Target, a DUF995 domain-containing protein from an unclassified Acidovorax (possibly a single domain of it): MLVPLACAAPPETKLTTAQIRAMLGGHHVTDGRHWGHEYRLDGRMERSENGRTRSGRWSVQNNKLCLLLPEVGKVSPVCFDVGRVKGGELQYRDAGSVVYEGTVIKSPSR

Starting binder, a nanobody: QVQLVESGGGLVQPGGSLRLSCVASGFTISGYNMNWFRQAPGKEREFVAGVRSGGRGTYYADSVKGRFTVSRDDAKNTVYLQMNSLKPEDTGVYYCKRFDSTTAESLWGQGTQVTVSS

This is the structural model for those sequences.
């Protein structure tokens, strides 16, 4: 007699340095409503939130996406784990809490 | 000025229940995902549960799924954590956290002690 296994939600797949670079470089990540990040191949980034656009830089190291955000007074990078959940959405996590959620789209003109 | 204040912690027997509250002041929580963390003695602070803004749902650490329920009442500027079927390993200081995506900064509460012991 088989004991039924409890159904668990699929866990996120944590991305490596190489996977993050391949997924983000030359692409845009957005929730489609409130925020978007454009990750340029030269390490520059543009981020938007509620219609305001700000510049920064991005890098990937030690399996983390790191953002340098000088326009908000940050002089050190802020780094996140990046996970991909079922359906292709990305989640950026700060110490486990989901702080950004978005879908990768191509950056068509930038 | 801007702060999060947790309450509702206490001493409870295994199998018991507690409901924690996190009241925000100096800002409104409606635009933010809100989170609960906990820290047991001698361990690092760990994620427990989160509730997303805009009715986008909740998410949990595996160790608490099915036992804990996170919720928010934006009109009361308050986040709740209902903890059922408590175990000794749930013992720790429970913290509320806000992440501000614009500044990339976290705001933490002072914490409330939860002790599960016979």
């Amino acid at each position: 007699m088989l004991v039924p296994l409890a159904c668990a939600a699929p866990p996120e797949t944590k991305l490596t340095t190489a996977q993050i670079r391949a997924m983000l470089g030359g692409h845009h990540v957005t929730d489609g409503r409130h925020w978007g990040h454009e990750y340029r191949l030269d390490g520059r980034m543009e981020r938007s939130e509620n219609g305001r656009t700000r510049s920064g830089r991005w890098s990937v190291q030690n399996n983390k996406l790191c953002l340098l955000l000088p326009e908000v007074g940050k002089v050190s990078p802020v780094c996140f784990d990046v996970g991909r959940v079922k359906g292709g959405e990305l989640q950026y996590r700060d110490a486990g809490s989901v702080v950004y959620e978005g879908t990768v789209i191509k950056s068509p003109s930038r | 000025q801007v702060q999060l204040v947790e309450s509702g912690g206490g001493l409870v027997q295994p199998g018991g229940s507690l409901r924690l509250s996190c009241v925000a002041s100096g800002f409104t929580i409606s635009g933010y995902n809100m989170n609960w963390f906990r820290q047991a003695p001698g361990k690092e602070r760990e994620f427990v549960a989160g509730v997303r803004s805009g009715g986008r749902g909740t998410y949990y650490a595996d160790s608490v799924k099915g036992r804990f329920t996170v919720s928010r009442d934006d009109a009361k500027n308050t986040v709740y954590l209902q903890m059922n079927s408590l175990k000794p390993e749930d013992t720790g200081v429970y913290y509320c956290k806000r992440f501000d995506s614009t500044t990339a900064e976290s705001l933490w509460g002072q914490g409330t002690q939860v002790t599960v012991s016979s």

The site lay mostly on the target's strands, around the stretch from Asp94 to Glu101. There the binder's Asn35, Phe37 and Phe47 rested against the target's Ser97, and its Lys97 paired with the target's Asp94. The binder's CDR3 also reached the target's Arg47, Glu49 and Lys74.

Numbering runs sequentially along each chain, not by an antibody scheme, and every change is in the binder. All structures and outcomes here reflect how a prediction model saw the interface, and none was measured in a lab.

The first mutant, R52H with S101G, was a predicted loss against the starting sequence, which remained the working design. In CDR2, Arg52 had formed a salt bridge with the target's Glu101. In CDR3, Ser101 had hydrogen-bonded to the target's Glu49 and, through its backbone, to Arg47 and Tyr100. Histidine is mostly neutral and glycine has no hydroxyl, so either could have mattered, but the mutant could not be placed reliably.

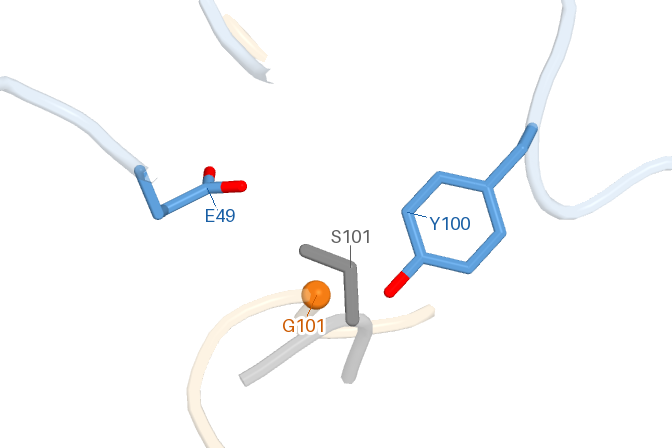
S101G beside the target's Glu49 and Tyr100, with the old side chain gray, the new one orange and target residues blue. Throughout, dashed lines are the polar contacts of just the one model drawn; the text counts only contacts that most of the models share.

F99I with S101Y was predicted to be very damaging. Phe99, in CDR3, had packed against the target's Phe80, Val99 and Tyr100. Isoleucine lacks its broad, flat ring, and tyrosine may have crowded position 101, though no dependable pose emerged to show this.

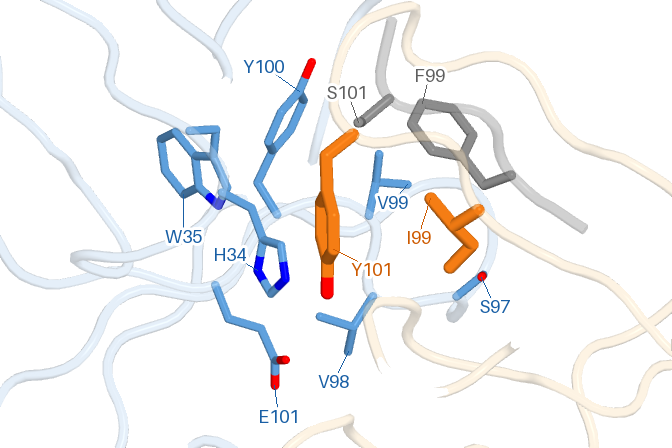
S101Y and F99I near the target's Trp35, Val99 and Tyr100.

R52K with R56V was predicted to be harmless but no better, and was not kept. Lys52 preserved the salt bridge to the target's Glu101, which Arg56 had only grazed. The binder's Tyr59 moved its hydrogen bond from the target's Val98 backbone to Glu101.

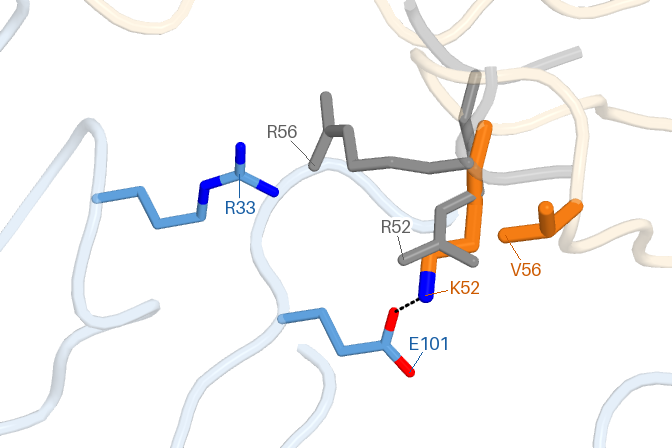
R52K and R56V with the target's Arg33 and Glu101.

F99M with S106A brought a large predicted loss. It replaced the Phe99 ring with a flexible chain and removed the hydroxyl through which Ser106 had bonded to the target's Asp94. The resulting pose was too uncertain to interpret.

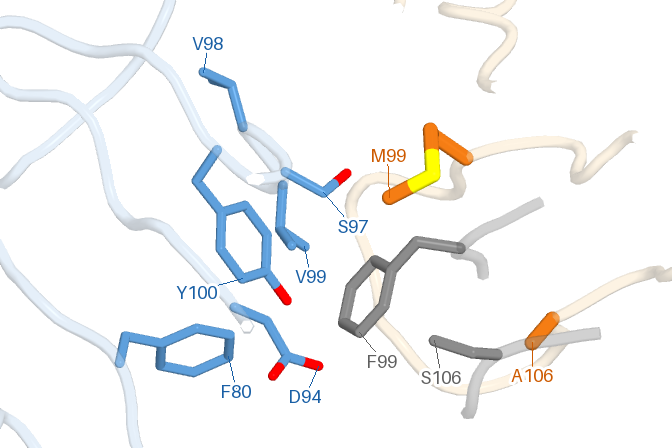
F99M and S106A near the target's Phe80, Asp94 and Tyr100.

R52W with E105D was predicted to be tolerated, without a gain, and was set aside. Trp52 traded the salt bridge for packing on the target's Val98 and Glu101, suggesting that a charge was not essential there. In CDR3, the shorter Asp105 still paired with the target's Lys74.

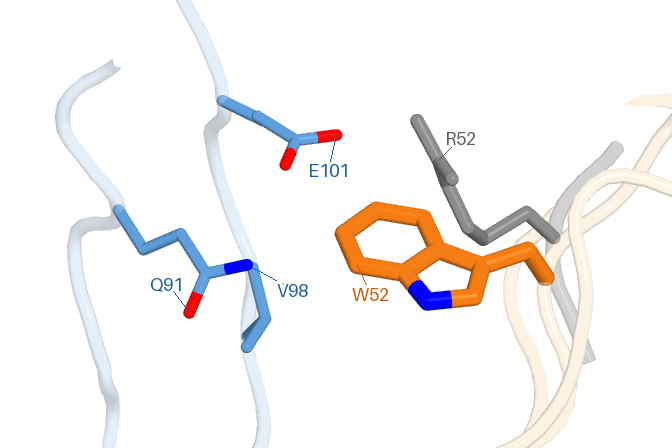
R52W with the target's Gln91, Val98 and Glu101.

Y59S was inferior by the score. Tyr59, in CDR2, had both packed on the target's Val98 and hydrogen-bonded to its backbone. Serine keeps a hydroxyl but probably lacked the reach for either job, and the model could not settle on a pose.

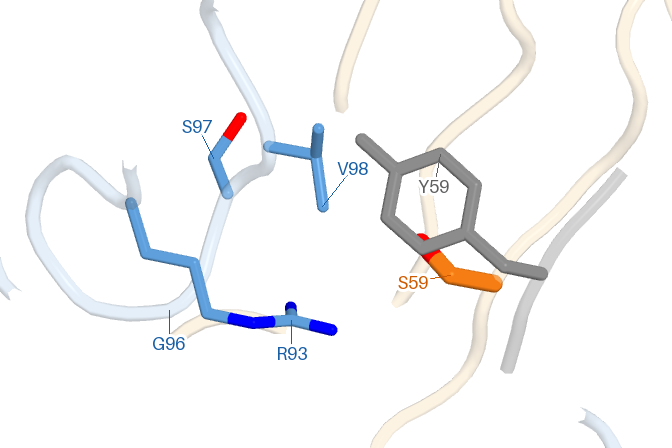
Y59S near the target's Arg93, Ser97 and Val98.

For F99L with S106D, the predicted effect was strongly negative, with no trustworthy pose. Leucine offered less surface to the hydrophobic patch around the target's Phe80, and Asp106 may have been repelled by the target's Asp94. Phe99 looked important, although it was never changed alone.

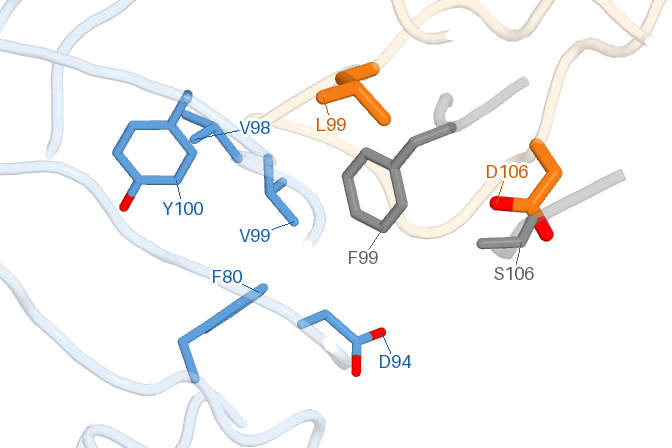
F99L and S106D near the target's Phe80, Asp94 and Val99.

Y59F with E105P was predicted to be very harmful. Phenylalanine lacks the hydroxyl that could bond to the target's Val98 backbone, while proline cannot pair with the target's Lys74 and constrains the loop. The complex was too uncertain to apportion blame.

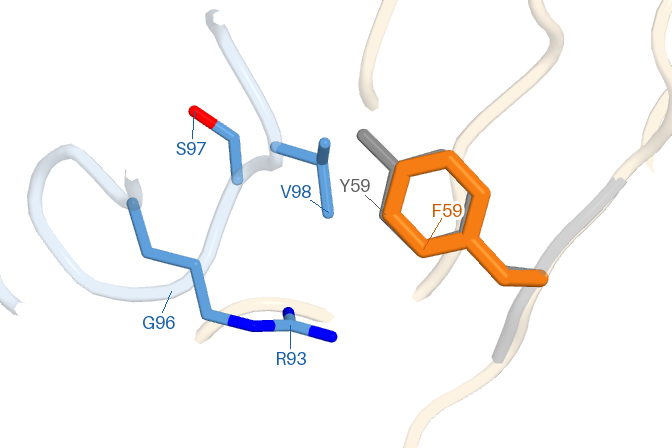
Y59F, laid onto the earlier design's pose, near the target's Gly96, Ser97 and Val98.

N33L with R56E was a predicted loss. Asn33, in CDR1, and Arg56 had only brushed the target, both near its Glu101. A new acid there might have been repelled, but the old contacts explained little and no reliable new ones were modelled.

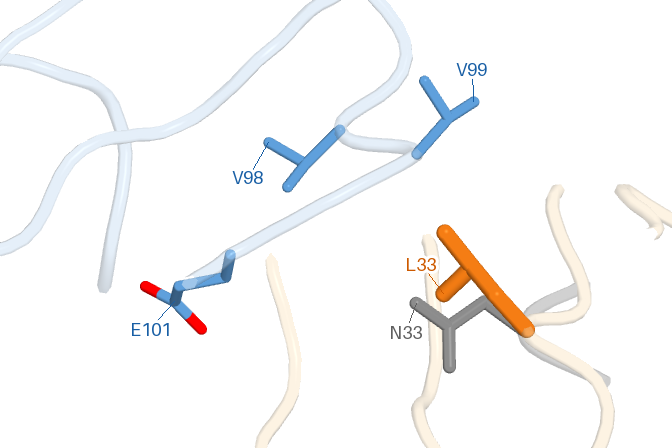
N33L with the target's Val98, Val99 and Glu101.

G57R with T102D was a predicted gain and became the working design. Gly57, in CDR2, had made no lasting contact, whereas Arg57 formed salt bridges with the target's Glu89 and Glu101. In CDR3, Asp102 kept the backbone bond to the target's Arg47, gave up a hydrogen bond to Glu49 and paired with Arg54. The pose shifted, and the binder's Tyr59 switched its hydrogen bond to the target's Glu101. Matching charges at both places probably helped, though their shares could not be separated.

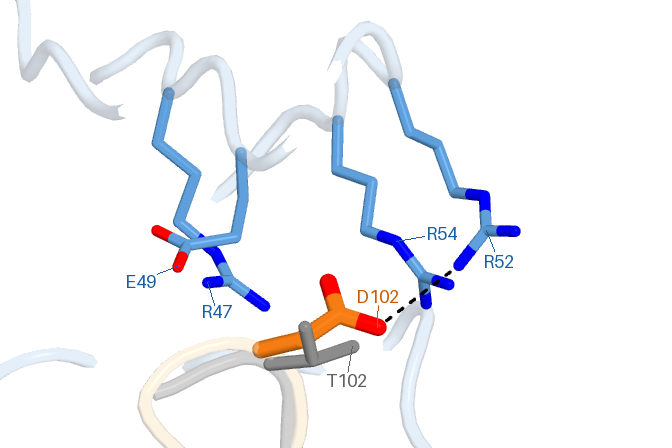
T102D among the target's Arg47, Glu49, Arg52 and Arg54.

S101T was predicted to be advantageous and was carried forward. Threonine kept serine's contacts with the target's Arg47, Glu49 and Tyr100, and the binder's Ala104 gained a backbone hydrogen bond to the target's Lys74. The added methyl may have steadied the loop while sparing the hydroxyl.

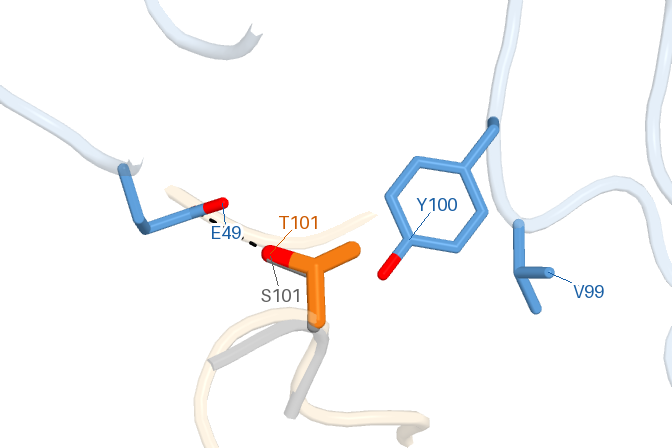
S101T with the target's Glu49, Val99 and Tyr100.

The predicted effect of N33Y with T58L was negative. In the working design, Asn33 had hydrogen-bonded to the target's Val98 backbone, where Tyr33 merely packed. Leu58, in CDR2, lost the backbone bonds Thr58 had made to the target's Cys7 and Ala9. The binder's Asp100 also came close to the target's Glu49, a possibly repulsive pairing.

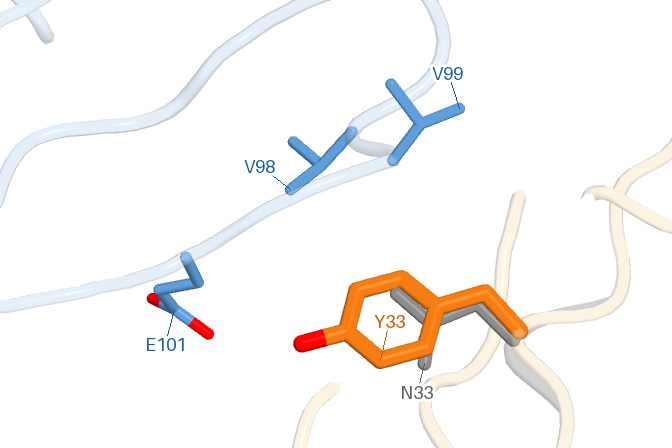
N33Y with the target's Val98, Val99 and Glu101.

R57I with Y59V was far inferior by the score. Ile57 still packed on the target's Ala9 but lost both salt bridges, while Val59 gave up tyrosine's packing and its hydrogen bond to the target's Glu101. Short hydrophobic side chains seemed poorly suited to this acidic patch.

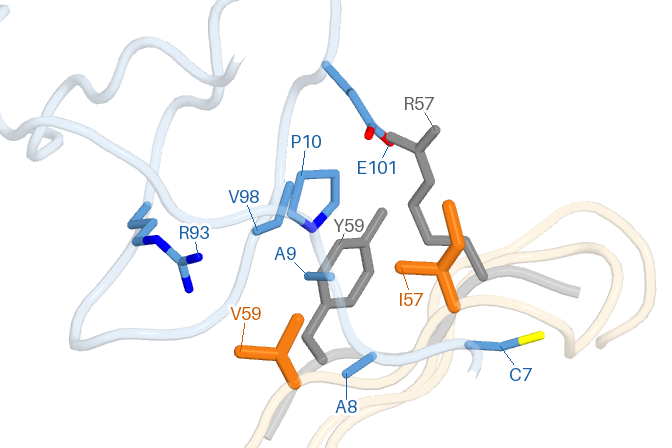
R57I and Y59V near the target's Ala9, Val98 and Glu101.

T58A with T101I produced a large predicted loss. Ala58 retained the backbone bonds, so suspicion fell on Ile101, which packed on the target's Trp35, Glu49 and Tyr100 but could not hydrogen-bond to Glu49. The binder's Ala104 also lost its bond to the target's Lys74. Extra packing apparently did not make up for the hydroxyl.

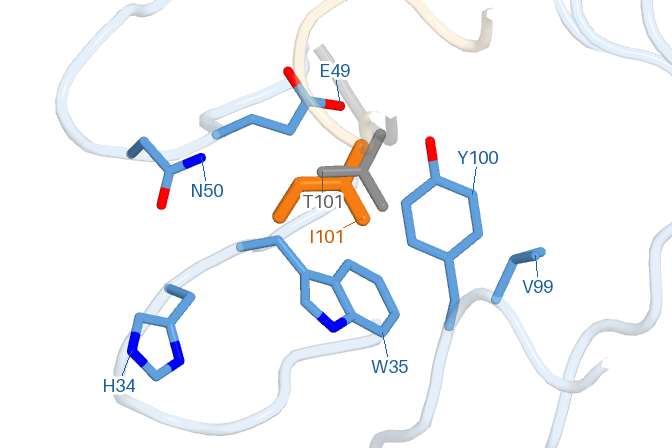
T101I among the target's Trp35, Glu49 and Tyr100.

T101S with D102K was predicted to be highly damaging. The return to serine undid the earlier gain, and the bond from Ala104 to the target's Lys74 disappeared. Lys102 forfeited salt bridges to the target's Arg52 and Arg54, and placing a positive charge near those arginines probably added to the cost.

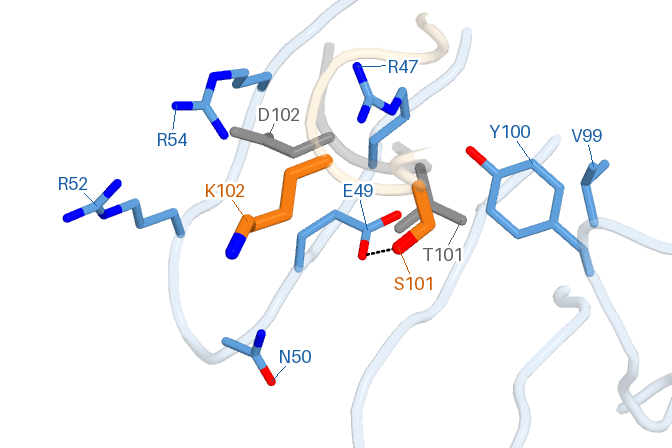
D102K and T101S with the target's Glu49, Arg52, Arg54 and Tyr100.

R52K with S106T was superior by the score and became the working design. Lys52 held the salt bridge to the target's Glu101, and Thr106, like the serine by then, hardly met the target's Asp94. The binder's Arg57 and Thr101 gained packing on the target's Glu101 and Val99 respectively, while Asp102 lost its bridge to the target's Arg52. These small shifts did not clearly explain the gain.

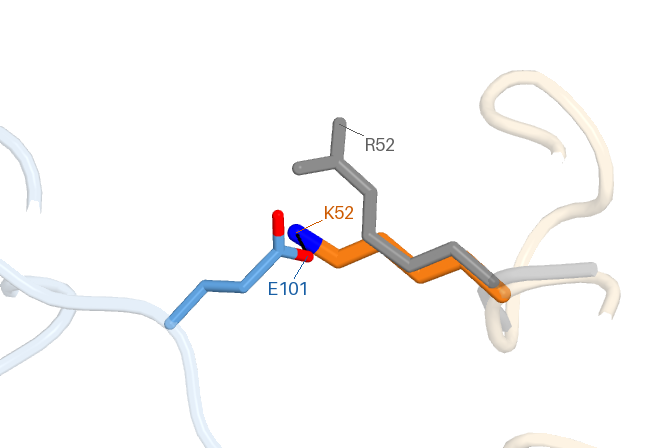
R52K beside the target's Glu101.

D102N with T103L was predicted to be harmless, with no advantage, and was not adopted. Asn102 replaced the salt bridge to the target's Arg54 with a hydrogen bond, suggesting that a neutral polar group could serve. Position 103 only skimmed the target's Val72 and Lys74 either way, and the binder's Glu105 lost its bridge to Lys74.

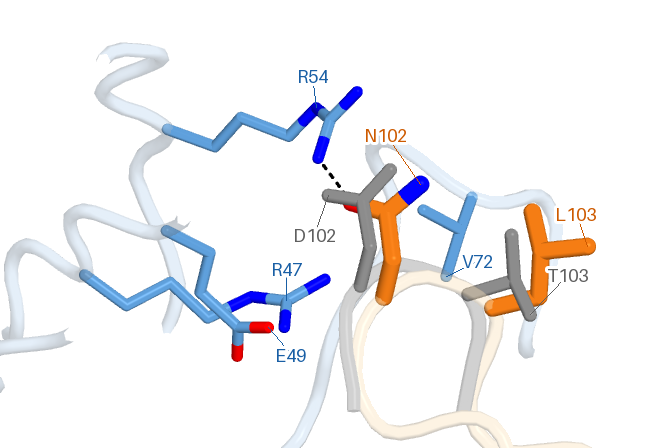
D102N and T103L with the target's Arg47, Arg54 and Val72.

R57E with E105K, two charge reversals, gave a large predicted loss. Glu57 lost both salt bridges and sat near the like charge of the target's Glu101, while Lys105 no longer engaged the target's Lys74. Since the Lys74 bridge had just been lost at no apparent cost, position 57 was the likelier cause.

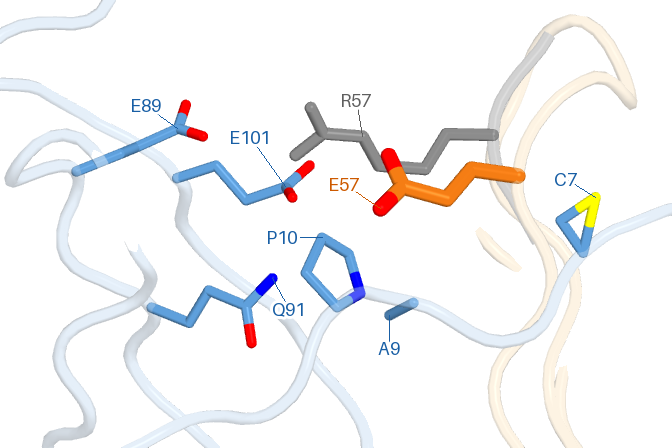
R57E near the target's Glu89, Gln91 and Glu101.

The best design overall carried R52K, G57R, S101T, T102D and S106T. It was far superior to the start by the score, and its interface was predicted with confidence.

Its sequence: QVQLVESGGGLVQPGGSLRLSCVASGFTISGYNMNWFRQAPGKEREFVAGVKSGGRRTYYADSVKGRFTVSRDDAKNTVYLQMNSLKPEDTGVYYCKRFDTDTAETLWGQGTQVTVSS

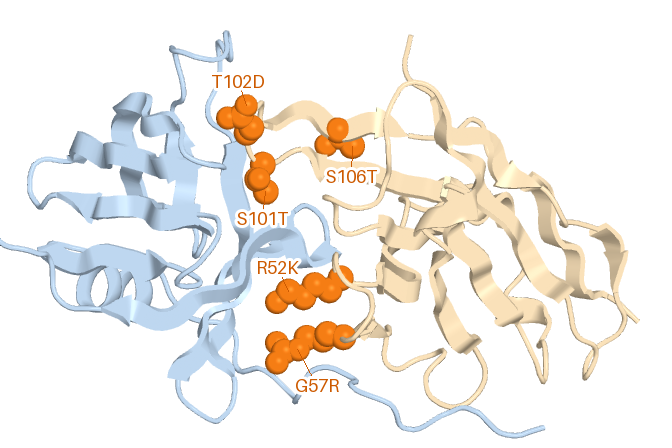
The whole final complex, with the target pale blue, the binder pale orange and the side chains that differ from the start as orange spheres.

The predictions favor a binder that meets the target's acidic Glu89 and Glu101 with arginine at 57, supported by Tyr59 and by lysine at 52, where arginine and tryptophan also served earlier designs. In CDR3 they favor phenylalanine at 99 against the hydrophobic patch around the target's Phe80 and Val99, and a small hydroxyl side chain at 101, preferably threonine, for the target's Glu49. Aspartate or asparagine at 102 suits the target's Arg54, an acid at 105 suits its Lys74, and asparagine at 33 can bond to its Val98 backbone. The binder's Asn35, Phe37, Phe47 and Lys97 held the target's Asp94 to Ser97 stretch, but were never varied.

The changes to avoid, mostly judged from paired mutants, are an acid at 57, a base at 102 or 105, loss of Tyr59 or the Phe99 ring, and a side chain at 101 that is bulky or has no hydroxyl.